# Tuning a nanobody against an Acidimicrobiales peptidase A2 domain-containing protein

Target, a peptidase A2 domain-containing protein from Acidimicrobiales: MPPTWEYPHEDLGEPVHVDGSPVLRPVVPLIVTAGMPAVLGVIDSGSPISVANADLFALLGIDIDLDQPAYGIPLSVGGGFERTPVFLVDLELRPPAGIDQANARWSLHLGARRRWRLPFAVLLGQRGWFDSFPTRIDATSSTVELPGSAAARK

Starting nanobody, numbered sequentially along its chain: QVQLVESGGGLVQAGGSLRLSCAASERISSFKDVGWFRQAPGKEREFVAAISKVLRTIDYADSVKGRFTISRDNNKNTISLQMNSLKPEDTAVYYCAASKKPFFFIGFLEYAHWGQGTQVTVSS

Folding the sequences together gives this model.
């Protein structure tokens, strides 16, 4: 039975508590392009979809202006409306430190968001993350977990 | 204002080694990500190596894996790049970079702090 993949929550620099201590976020390391640093994915069960910084898509070989998206969705951004093209992409999840398993590769629909200012690259929501990985989020131990068997299914 | 100063560059024959150092005007523990980039004449700046505090990972470009080692020394307040088995294609200006935000994409590195660079020349 493959071991559970467990990731610590991390300090992204924001938000902070009123006393200045960090609010830790559930994050996972994502490989977009081989030979480049991993990027941060934030796990967000409150998001119905997955979206990413539009600039990431060039690393996936996608021109978000010229290539045909799978579909488009309207999203509110900072109080304003913006159309968001959605592409079917492949991403890889790097296993936690100490786990001797291959990266978990999976396909997801990922919306391209322009003018991204968040301190992470990908927001992983219900569609795209939770429909692929059974996930346990525990803020009392500051961990996010998924079964190693779900990761091993390439 | 954060200042980064690289040192240790120079001329070396192929197969040789160099150790680059980067001194910071602030504690290096205050940065989320630190790394090394390089730029050869007529080429775009490219990623070499990085340490991510947030991801708890060390990453290398494929072209340098197994030959280069990035490290940081909190006591000396330096970021180092040990370069072994150097090849002529490693010839470039090497830049130290540090960010108080996690590195997400190479295209957003304009928010990072950069050193002025140190020349590394590898002769055949």
């Amino acid at each position: 039975m493959p071991p559970t993949w467990e990731y610590p929550h991390e300090d992204l620099g924001e938000p902070v508590h009123v006393d200045g201590s960090p609010v830790l976020r559930p994050v996972v390391p994502l490989i977009v392009t081989a030979g480049m640093p991993a990027v941060l994915g934030v796990i967000d069960s409150g998001s119905p979809i997955s979206v990413a910084n539009a600039d990431l898509f060039a690393l996936l070989g996608i021109d978000i202006d010229l290539d045909q998206p799978a579909y488009g969705i309207p999203l509110s951004v900072g109080g304003g409306f913006e159309r968001t093209p959605v592409f079917l992409v492949d991403l890889e999840l790097r296993p936690p430190a100490g786990i001797d398993q291959a990266n978990a590769r999976w396909s997801l629909h990922l919306g391209a968001r322009r003018r991204w200012r968040l301190p992470f690259a990908v927001l992983l929501g219900q569609r795209g993350w939770f429909d692929s990985f059974p996930t346990r989020i525990d803020a009392t131990s500051s961990t996010v977990e998924l079964p190693g068997s779900a990761a091993a299914r390439k | 204002q954060v200042q980064l100063v690289e040192s240790g560059g120079g001329l070396v024959q192929a197969g040789g080694s160099l150790r680059l150092s980067c001194a910071a005007s602030e504690r290096i523990s205050s940065f989320k990500d630190v790394g090394w980039f390089r730029q050869a004449p007529g080429k775009e700046r490219e990623f070499v190596a990085a340490i991510s505090k947030v991801l708890r990972t060390i990453d290398y470009a494929d072209s340098v894996k197994g030959r280069f080692t990035i490290s940081r020394d909190n006591n000396k307040n330096t970021i180092s790049l040990q370069m072994n088995s150097l090849k002529p294609e490693d010839t470039a200006v090497y830049y130290c970079a540090a960010s108080k935000k996690p590195f997400f994409f190479i295209g957003f590195l304009e928010y990072a702090h950069w050193g002025q660079g140190t020349q590394v020349t590898v002769s055949s």

All structures and outcomes described here are unverified predictions, computed rather than measured.

## 1. Thr57 to Leu

Binder Thr57, in CDR2, lay against target Arg94. With Leu in its place, the nanobody was predicted to bind more tightly, and this variant became the parent sequence.

Leu57 kept the Arg94 contact and also reached target Pro29. Nearby, binder Leu55 left target Ala38, gaining contacts with Tyr7 and Pro8 and a backbone hydrogen bond to Glu10. A longer, nonpolar side chain probably suited the proline ring and the arginine's hydrocarbon stem.

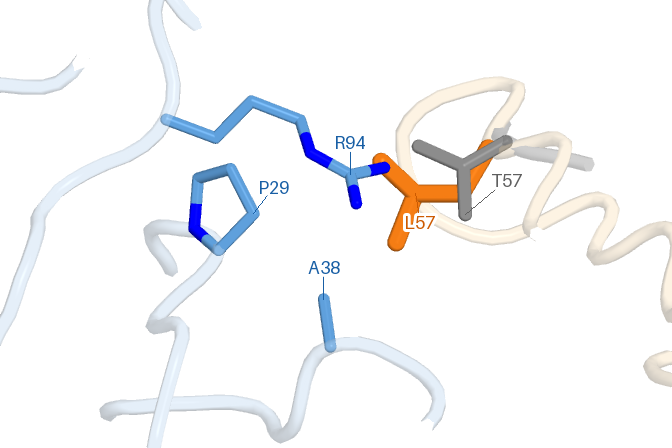
Thr57 to Leu near target Pro29, Ala38 and Arg94, with the old side chain gray, the new one orange and target residues blue. Here and below, any dashes link polar atoms that lie close in one sampled model; a bond that most other predictions lack is treated as absent in the text.

## 2. Pro102 to Val, Leu109 to Glu

In CDR3, Pro102 touched target Leu12 and Leu40, while Leu109 had no consistent partner. In the model, the variant looked like a far worse binder than the parent, and it was dropped.

It had no reliable placement on the target, leaving no new contacts to inspect. Glu109 may have disturbed the loop's shape, but neither change was tested alone.

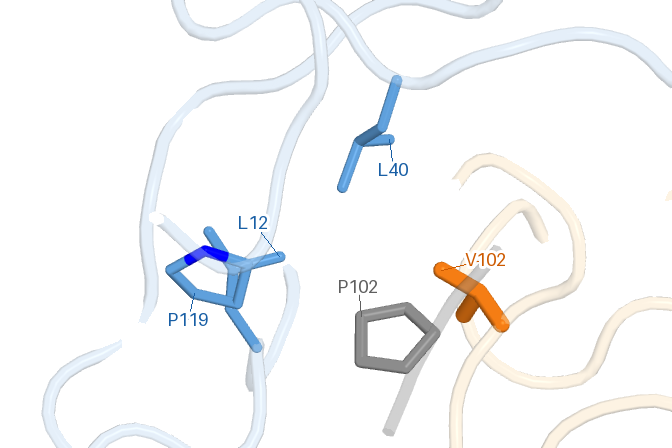
Pro102 to Val beside target Leu12, Leu40 and Pro119.

## 3. Phe104 to Val

Phe104, in CDR3, had touched target Leu40, Pro119, Phe120 and Ala121 in the starting design, but had no lasting contact in the parent. Changing it to Val left a weaker predicted binder, so the parent was kept.

Val104 found no partner either. Elsewhere, binder Lys32 stopped packing against target Asp11, binder Leu55 lost target Tyr7, and binder Pro102 lost target Leu12. The cost seemed indirect, perhaps a shift in how this version of the loop sat.

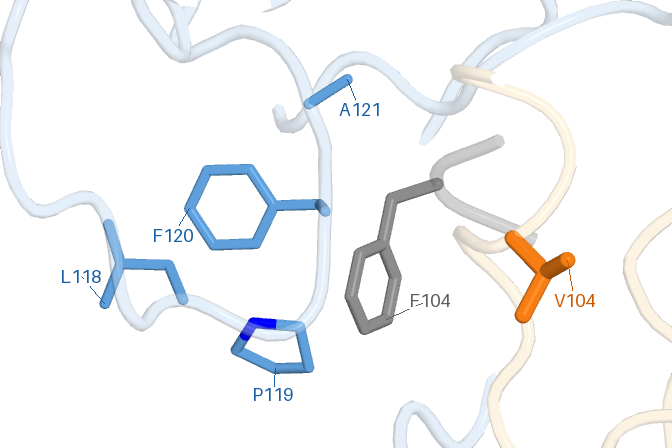
Phe104 to Val near target Leu118, Pro119, Phe120 and Ala121.

## 4. Val54 to Phe, Pro102 to Leu

Val54, in CDR2, rested against target Glu10 and Leu40, and binder Pro102 against target Leu12 and Leu40. In terms of predicted binding, the pair was a large step backward and was discarded.

The complex could not be modelled with confidence. Enlarging two side chains that both met target Leu40 may have crowded that spot.

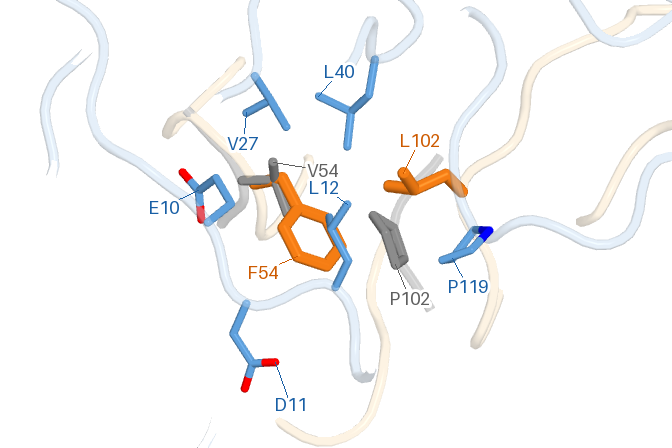
Val54 to Phe and Pro102 to Leu among target Glu10, Leu12, Leu40 and Pro119.

## 5. Ile58 to Thr, Asp59 to Glu, Phe105 to Tyr

In CDR2, Ile58 grazed target Arg94, while Asp59 formed a salt bridge with it, touched target Pro37 and hydrogen-bonded to the backbone of target Ala38. Phe105, in CDR3, met target Met36 and Leu59. For this variant, predicted binding deteriorated sharply, and the parent stayed.

No dependable binding arrangement emerged. Glu may have carried the charge too far, or Tyr may have pushed a hydroxyl into a nonpolar patch, but the effects could not be separated.

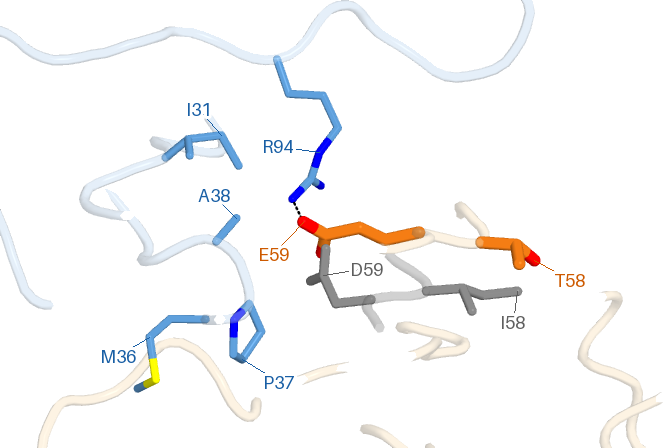
Asp59 to Glu and Ile58 to Thr near target Pro37, Ala38 and Arg94.

## 6. Ser52 to Arg, Phe104 to Val, Phe105 to Leu

Neither Ser52 in CDR2 nor Phe104 in CDR3 held a steady contact, while Phe105 lay against target Met36 and Leu59. With these changes the nanobody was expected to bind more tightly, and all three entered the parent sequence.

Arg52 hydrogen-bonded to the backbone of target Ala38. Val104 met target Pro119 and Phe120, and Leu105 met target Asn53, Asp55 and Leu56. Binder Phe103 also gained target Pro37, though some packing at binder positions 32 and 102 was lost. Val104 had hurt on its own, so its effect apparently depended on its neighbors; shrinking both rings may have let CDR3 settle differently.

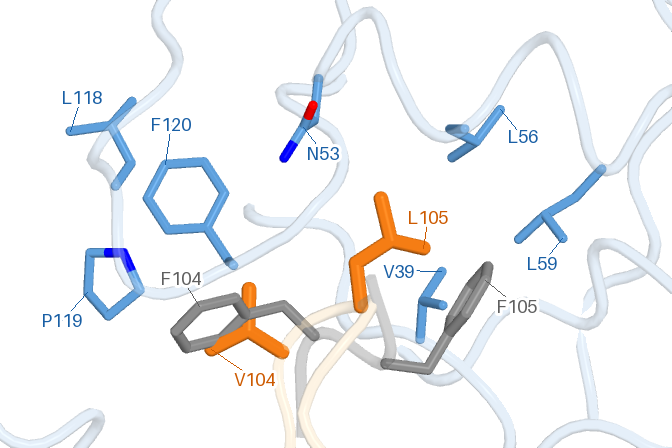
Phe105 to Leu and Phe104 to Val near target Asn53, Leu56, Pro119 and Phe120.

## 7. Arg52 to Tyr, Leu55 to Glu

Binder Arg52 bonded to the backbone of target Ala38. Leu55, in CDR2, nestled among target Tyr7, Pro8, Glu10, Val27, Val28 and Pro29, with a backbone hydrogen bond to Glu10. The modelled variant looked like a much poorer binder and was set aside.

Its position on the target was uncertain. Plausibly, Tyr could not reproduce the arginine's bond, and Glu brought negative charge into a largely nonpolar pocket beside target Glu10.

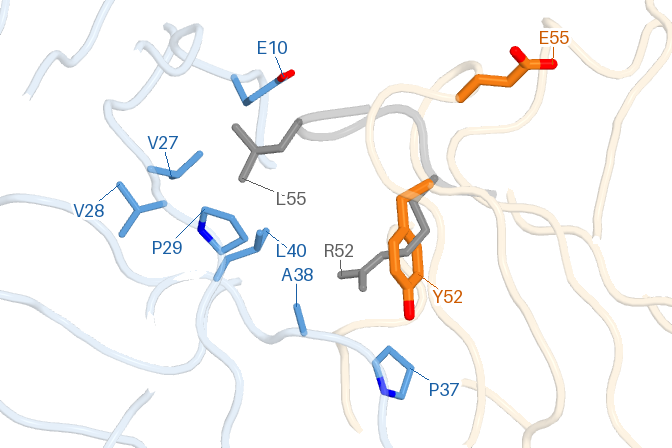
Leu55 to Glu and Arg52 to Tyr, laid onto the parent's pose, near target Glu10, Val27, Pro29 and Ala38.

## 8. Lys53 to Arg, Leu55 to Met

Lys53, in CDR2, only brushed target Glu10, while Leu55 filled the pocket between target Pro8 and Pro29. These changes left a far weaker predicted binder and were not kept.

Arg53 had no stable partner. Met55 preserved the backbone hydrogen bond but lost target Pro8 and Val28. Binder Asp62 and Phe103 lost target Ala34 and Pro37 respectively, although binder Pro102 regained target Leu40. Unbranched Met may have filled the pocket less well, though Arg53 could share the blame.

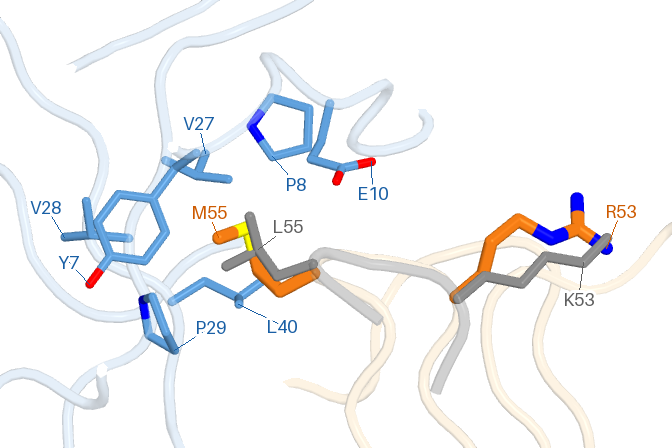
Leu55 to Met and Lys53 to Arg near target Pro8, Glu10, Val28 and Pro29.

## 9. Leu55 to Tyr, Asp59 to Gln

Binder Leu55 occupied its pocket, and binder Asp59 touched target Pro37 and paired with target Arg94. For predicted binding, this variant was a major setback, so the parent remained.

The model gave no trustworthy complex. Neutral Gln cannot form a salt bridge, and Tyr is bulkier and more polar than Leu; either could have mattered.

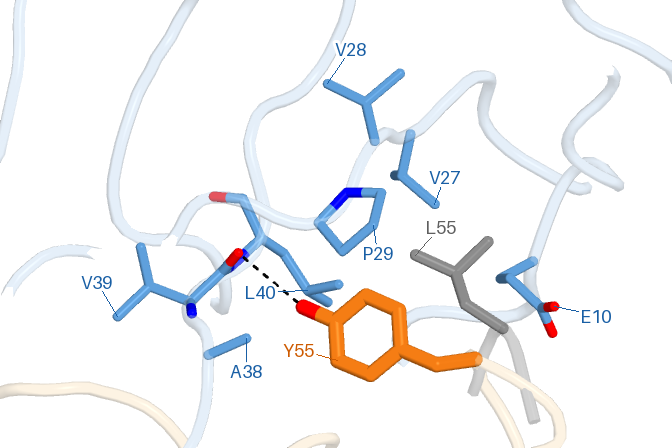
Leu55 to Tyr among target Glu10, Val27, Pro29 and Leu40.

## 10. Leu57 to Tyr, Pro102 to Val

Binder Leu57 lay against target Pro29 and Arg94, and binder Pro102 against target Leu12. Predicted binding fell steeply for this variant, and it was abandoned.

No convincing docked structure was obtained. A rigid ring may have fitted poorly between target Pro29 and Arg94, but the part played by Val102 was unresolved.

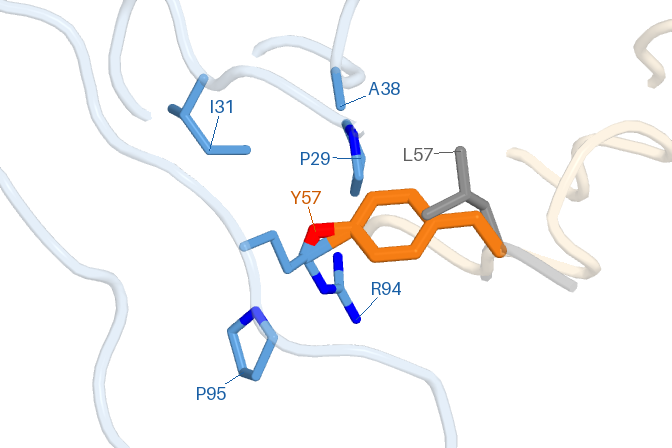
Leu57 to Tyr near target Pro29, Ala38 and Arg94.

## 11. Leu55 to Thr, Pro102 to Asn

Binder Leu55 sat in the pocket lined by target Val27, Val28 and Pro29, and binder Pro102 touched target Leu12. The changed nanobody was predicted to bind far more loosely, and the parent was retained.

Its placement was unreliable. Both changes put polar groups against nonpolar surfaces, where they probably could not make up for the water they would have to shed.

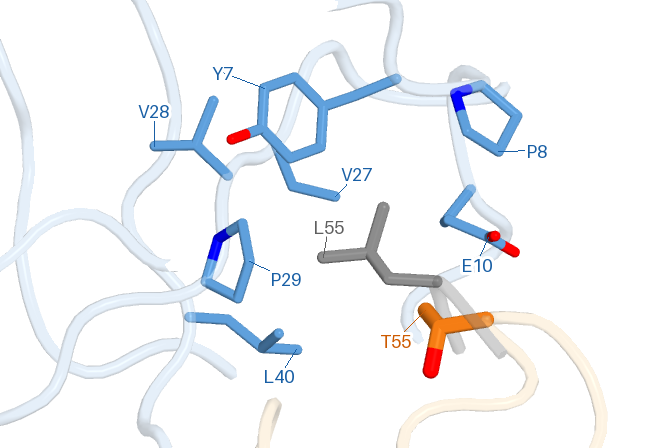
Leu55 to Thr, laid onto the parent's pose, near target Pro8, Glu10, Val27 and Pro29.

## 12. Lys32 to Arg, Pro102 to Val

Lys32, in CDR1, formed a salt bridge with target Asp11, and binder Pro102 touched target Leu12. This variant looked like a better binder in the model and became the parent sequence.

Arg32 kept the salt bridge and added a hydrogen bond to the backbone of Asp11, as its broad guanidinium group allows. Val102 still met target Leu12. The extra bond was a plausible source of the gain, though it was not isolated. Val102 was evidently acceptable here, hinting that its companion changes or the surrounding sequence explained variants 2 and 10.

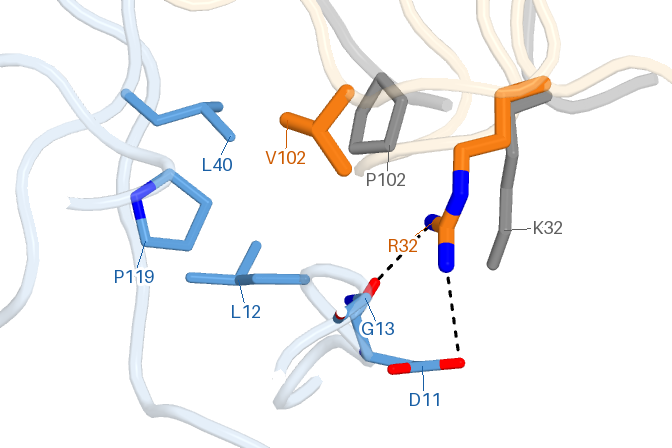
Pro102 to Val and Lys32 to Arg beside target Asp11, Leu12 and Leu40.

## 13. Arg52 to Phe, Val54 to Ile, Leu57 to His

In CDR2, Arg52 bonded to the backbone of target Ala38, Val54 touched target Glu10 and Leu40, and Leu57 touched target Pro29 and Arg94. Together the changes left a much weaker predicted binder, and none was adopted.

The model could not settle on a complex. Phe has no side-chain hydrogen bond donor, Ile adds bulk and His adds polarity, so several causes were possible.

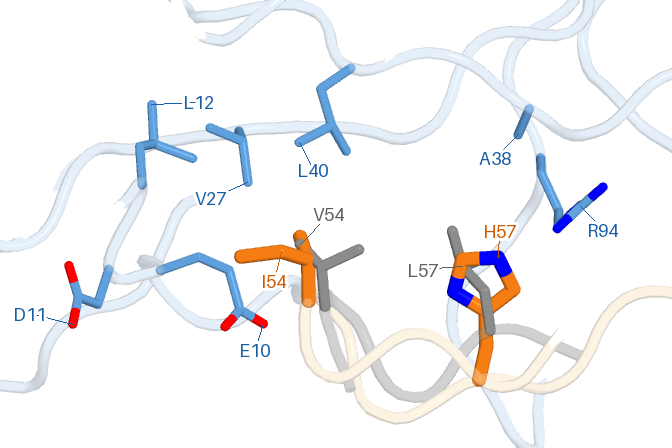
Val54 to Ile and Leu57 to His near target Glu10, Leu40 and Arg94.

## 14. Leu55 to Phe, Phe103 to Ile

Binder Leu55 held its usual pocket, and Phe103, in CDR3, touched target Pro37. In terms of predicted binding, the variant was a long step back, and the parent stood.

Phe55 kept all of the leucine's partners and added target Leu40, but binder Leu57 lost target Pro29. Ile103 made no steady contact, and binder Ile106 took over target Pro37. These contacts did not explain so large a drop; touching more residues need not mean fitting better.

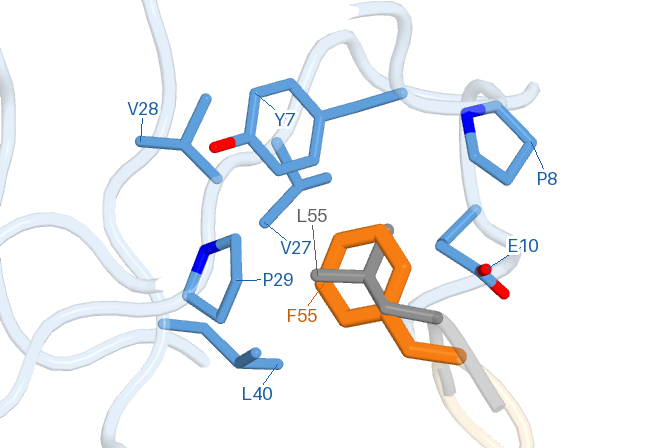
Leu55 to Phe among target Pro8, Glu10, Val27, Pro29 and Leu40.

## 15. Leu55 to Asp

Binder Leu55 contacted target Tyr7, Pro8, Glu10, Val27, Val28 and Pro29. With Asp there, predicted binding deteriorated greatly, and the change was rejected.

No credible bound structure remained. Made alone, this change tied the loss to position 55. Asp is branched like Leu, but probably brought a poorly tolerated charge into the pocket next to target Glu10.

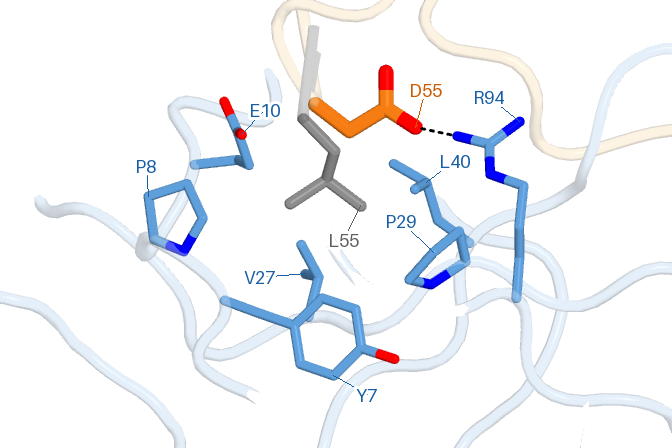
Leu55 to Asp near target Pro8, Glu10, Val27 and Pro29.

## 16. Phe103 to Leu, Gly107 to Leu

In CDR3, Phe103 touched target Pro37, and Gly107 had no regular partner. The variant was predicted to bind more tightly, and both changes were carried forward.

Leu103 had no steady contact, and Leu107 only skimmed target Met36 and Leu59. Elsewhere, binder Arg52, Val54 and Val102 gained target Leu40, Leu12 and Pro119 respectively. Binder Leu55 lost target Tyr7, and binder Leu57 and Ile58 lost their links to target Arg94. The benefit probably came from reseating the loops, and neither change could be credited alone.

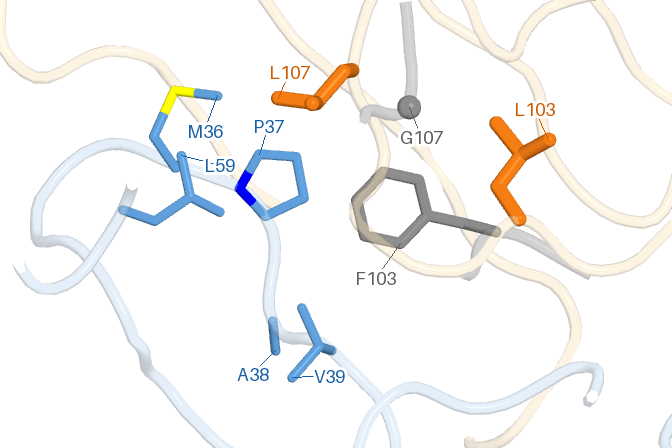
Phe103 to Leu and Gly107 to Leu near target Met36, Pro37 and Leu59.

## The final design

Variant 16 was the best overall, with a confidently modelled interface and much better predicted binding than the starting nanobody. It carried Arg32, Arg52, Leu57, Val102, Leu103, Val104, Leu105 and Leu107.

Final sequence: QVQLVESGGGLVQAGGSLRLSCAASERISSFRDVGWFRQAPGKEREFVAAIRKVLRLIDYADSVKGRFTISRDNNKNTISLQMNSLKPEDTAVYYCAASKKVLVLILFLEYAHWGQGTQVTVSS

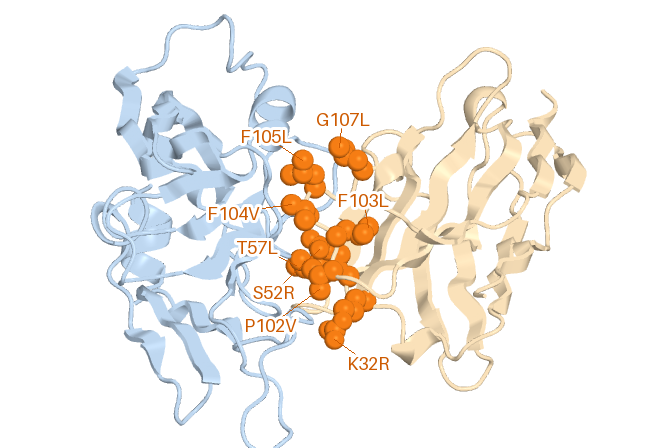
The final complex, with the target pale blue, the binder pale orange and side chains that differ from the start as orange spheres.

## What this target wants from a binder

The predictions favored a nonpolar CDR2 core: Leu55 in the pocket of target Pro8, Val27, Val28 and Pro29, Leu57 against target Pro29, and compact Val54 by target Leu12 and Leu40. Around it they favored well-placed charges, with binder Arg32 at target Asp11, binder Arg52 at the backbone of target Ala38, and binder Asp59 at target Arg94.

In CDR3 they favored aliphatic side chains: Val102 and Val104 around target Pro119, Leu105 against target Leu56 and Leu59, and Ile106 on target Pro37 and Val39. Framework Phe47, never varied, covered target Met36 and Pro37.

The clearest thing to avoid was negative charge at binder position 55, and every variant replacing that leucine fared far worse. Variants with aromatic rings at binder positions 52, 54 or 57, or without Asp59, also did badly, although always alongside other changes.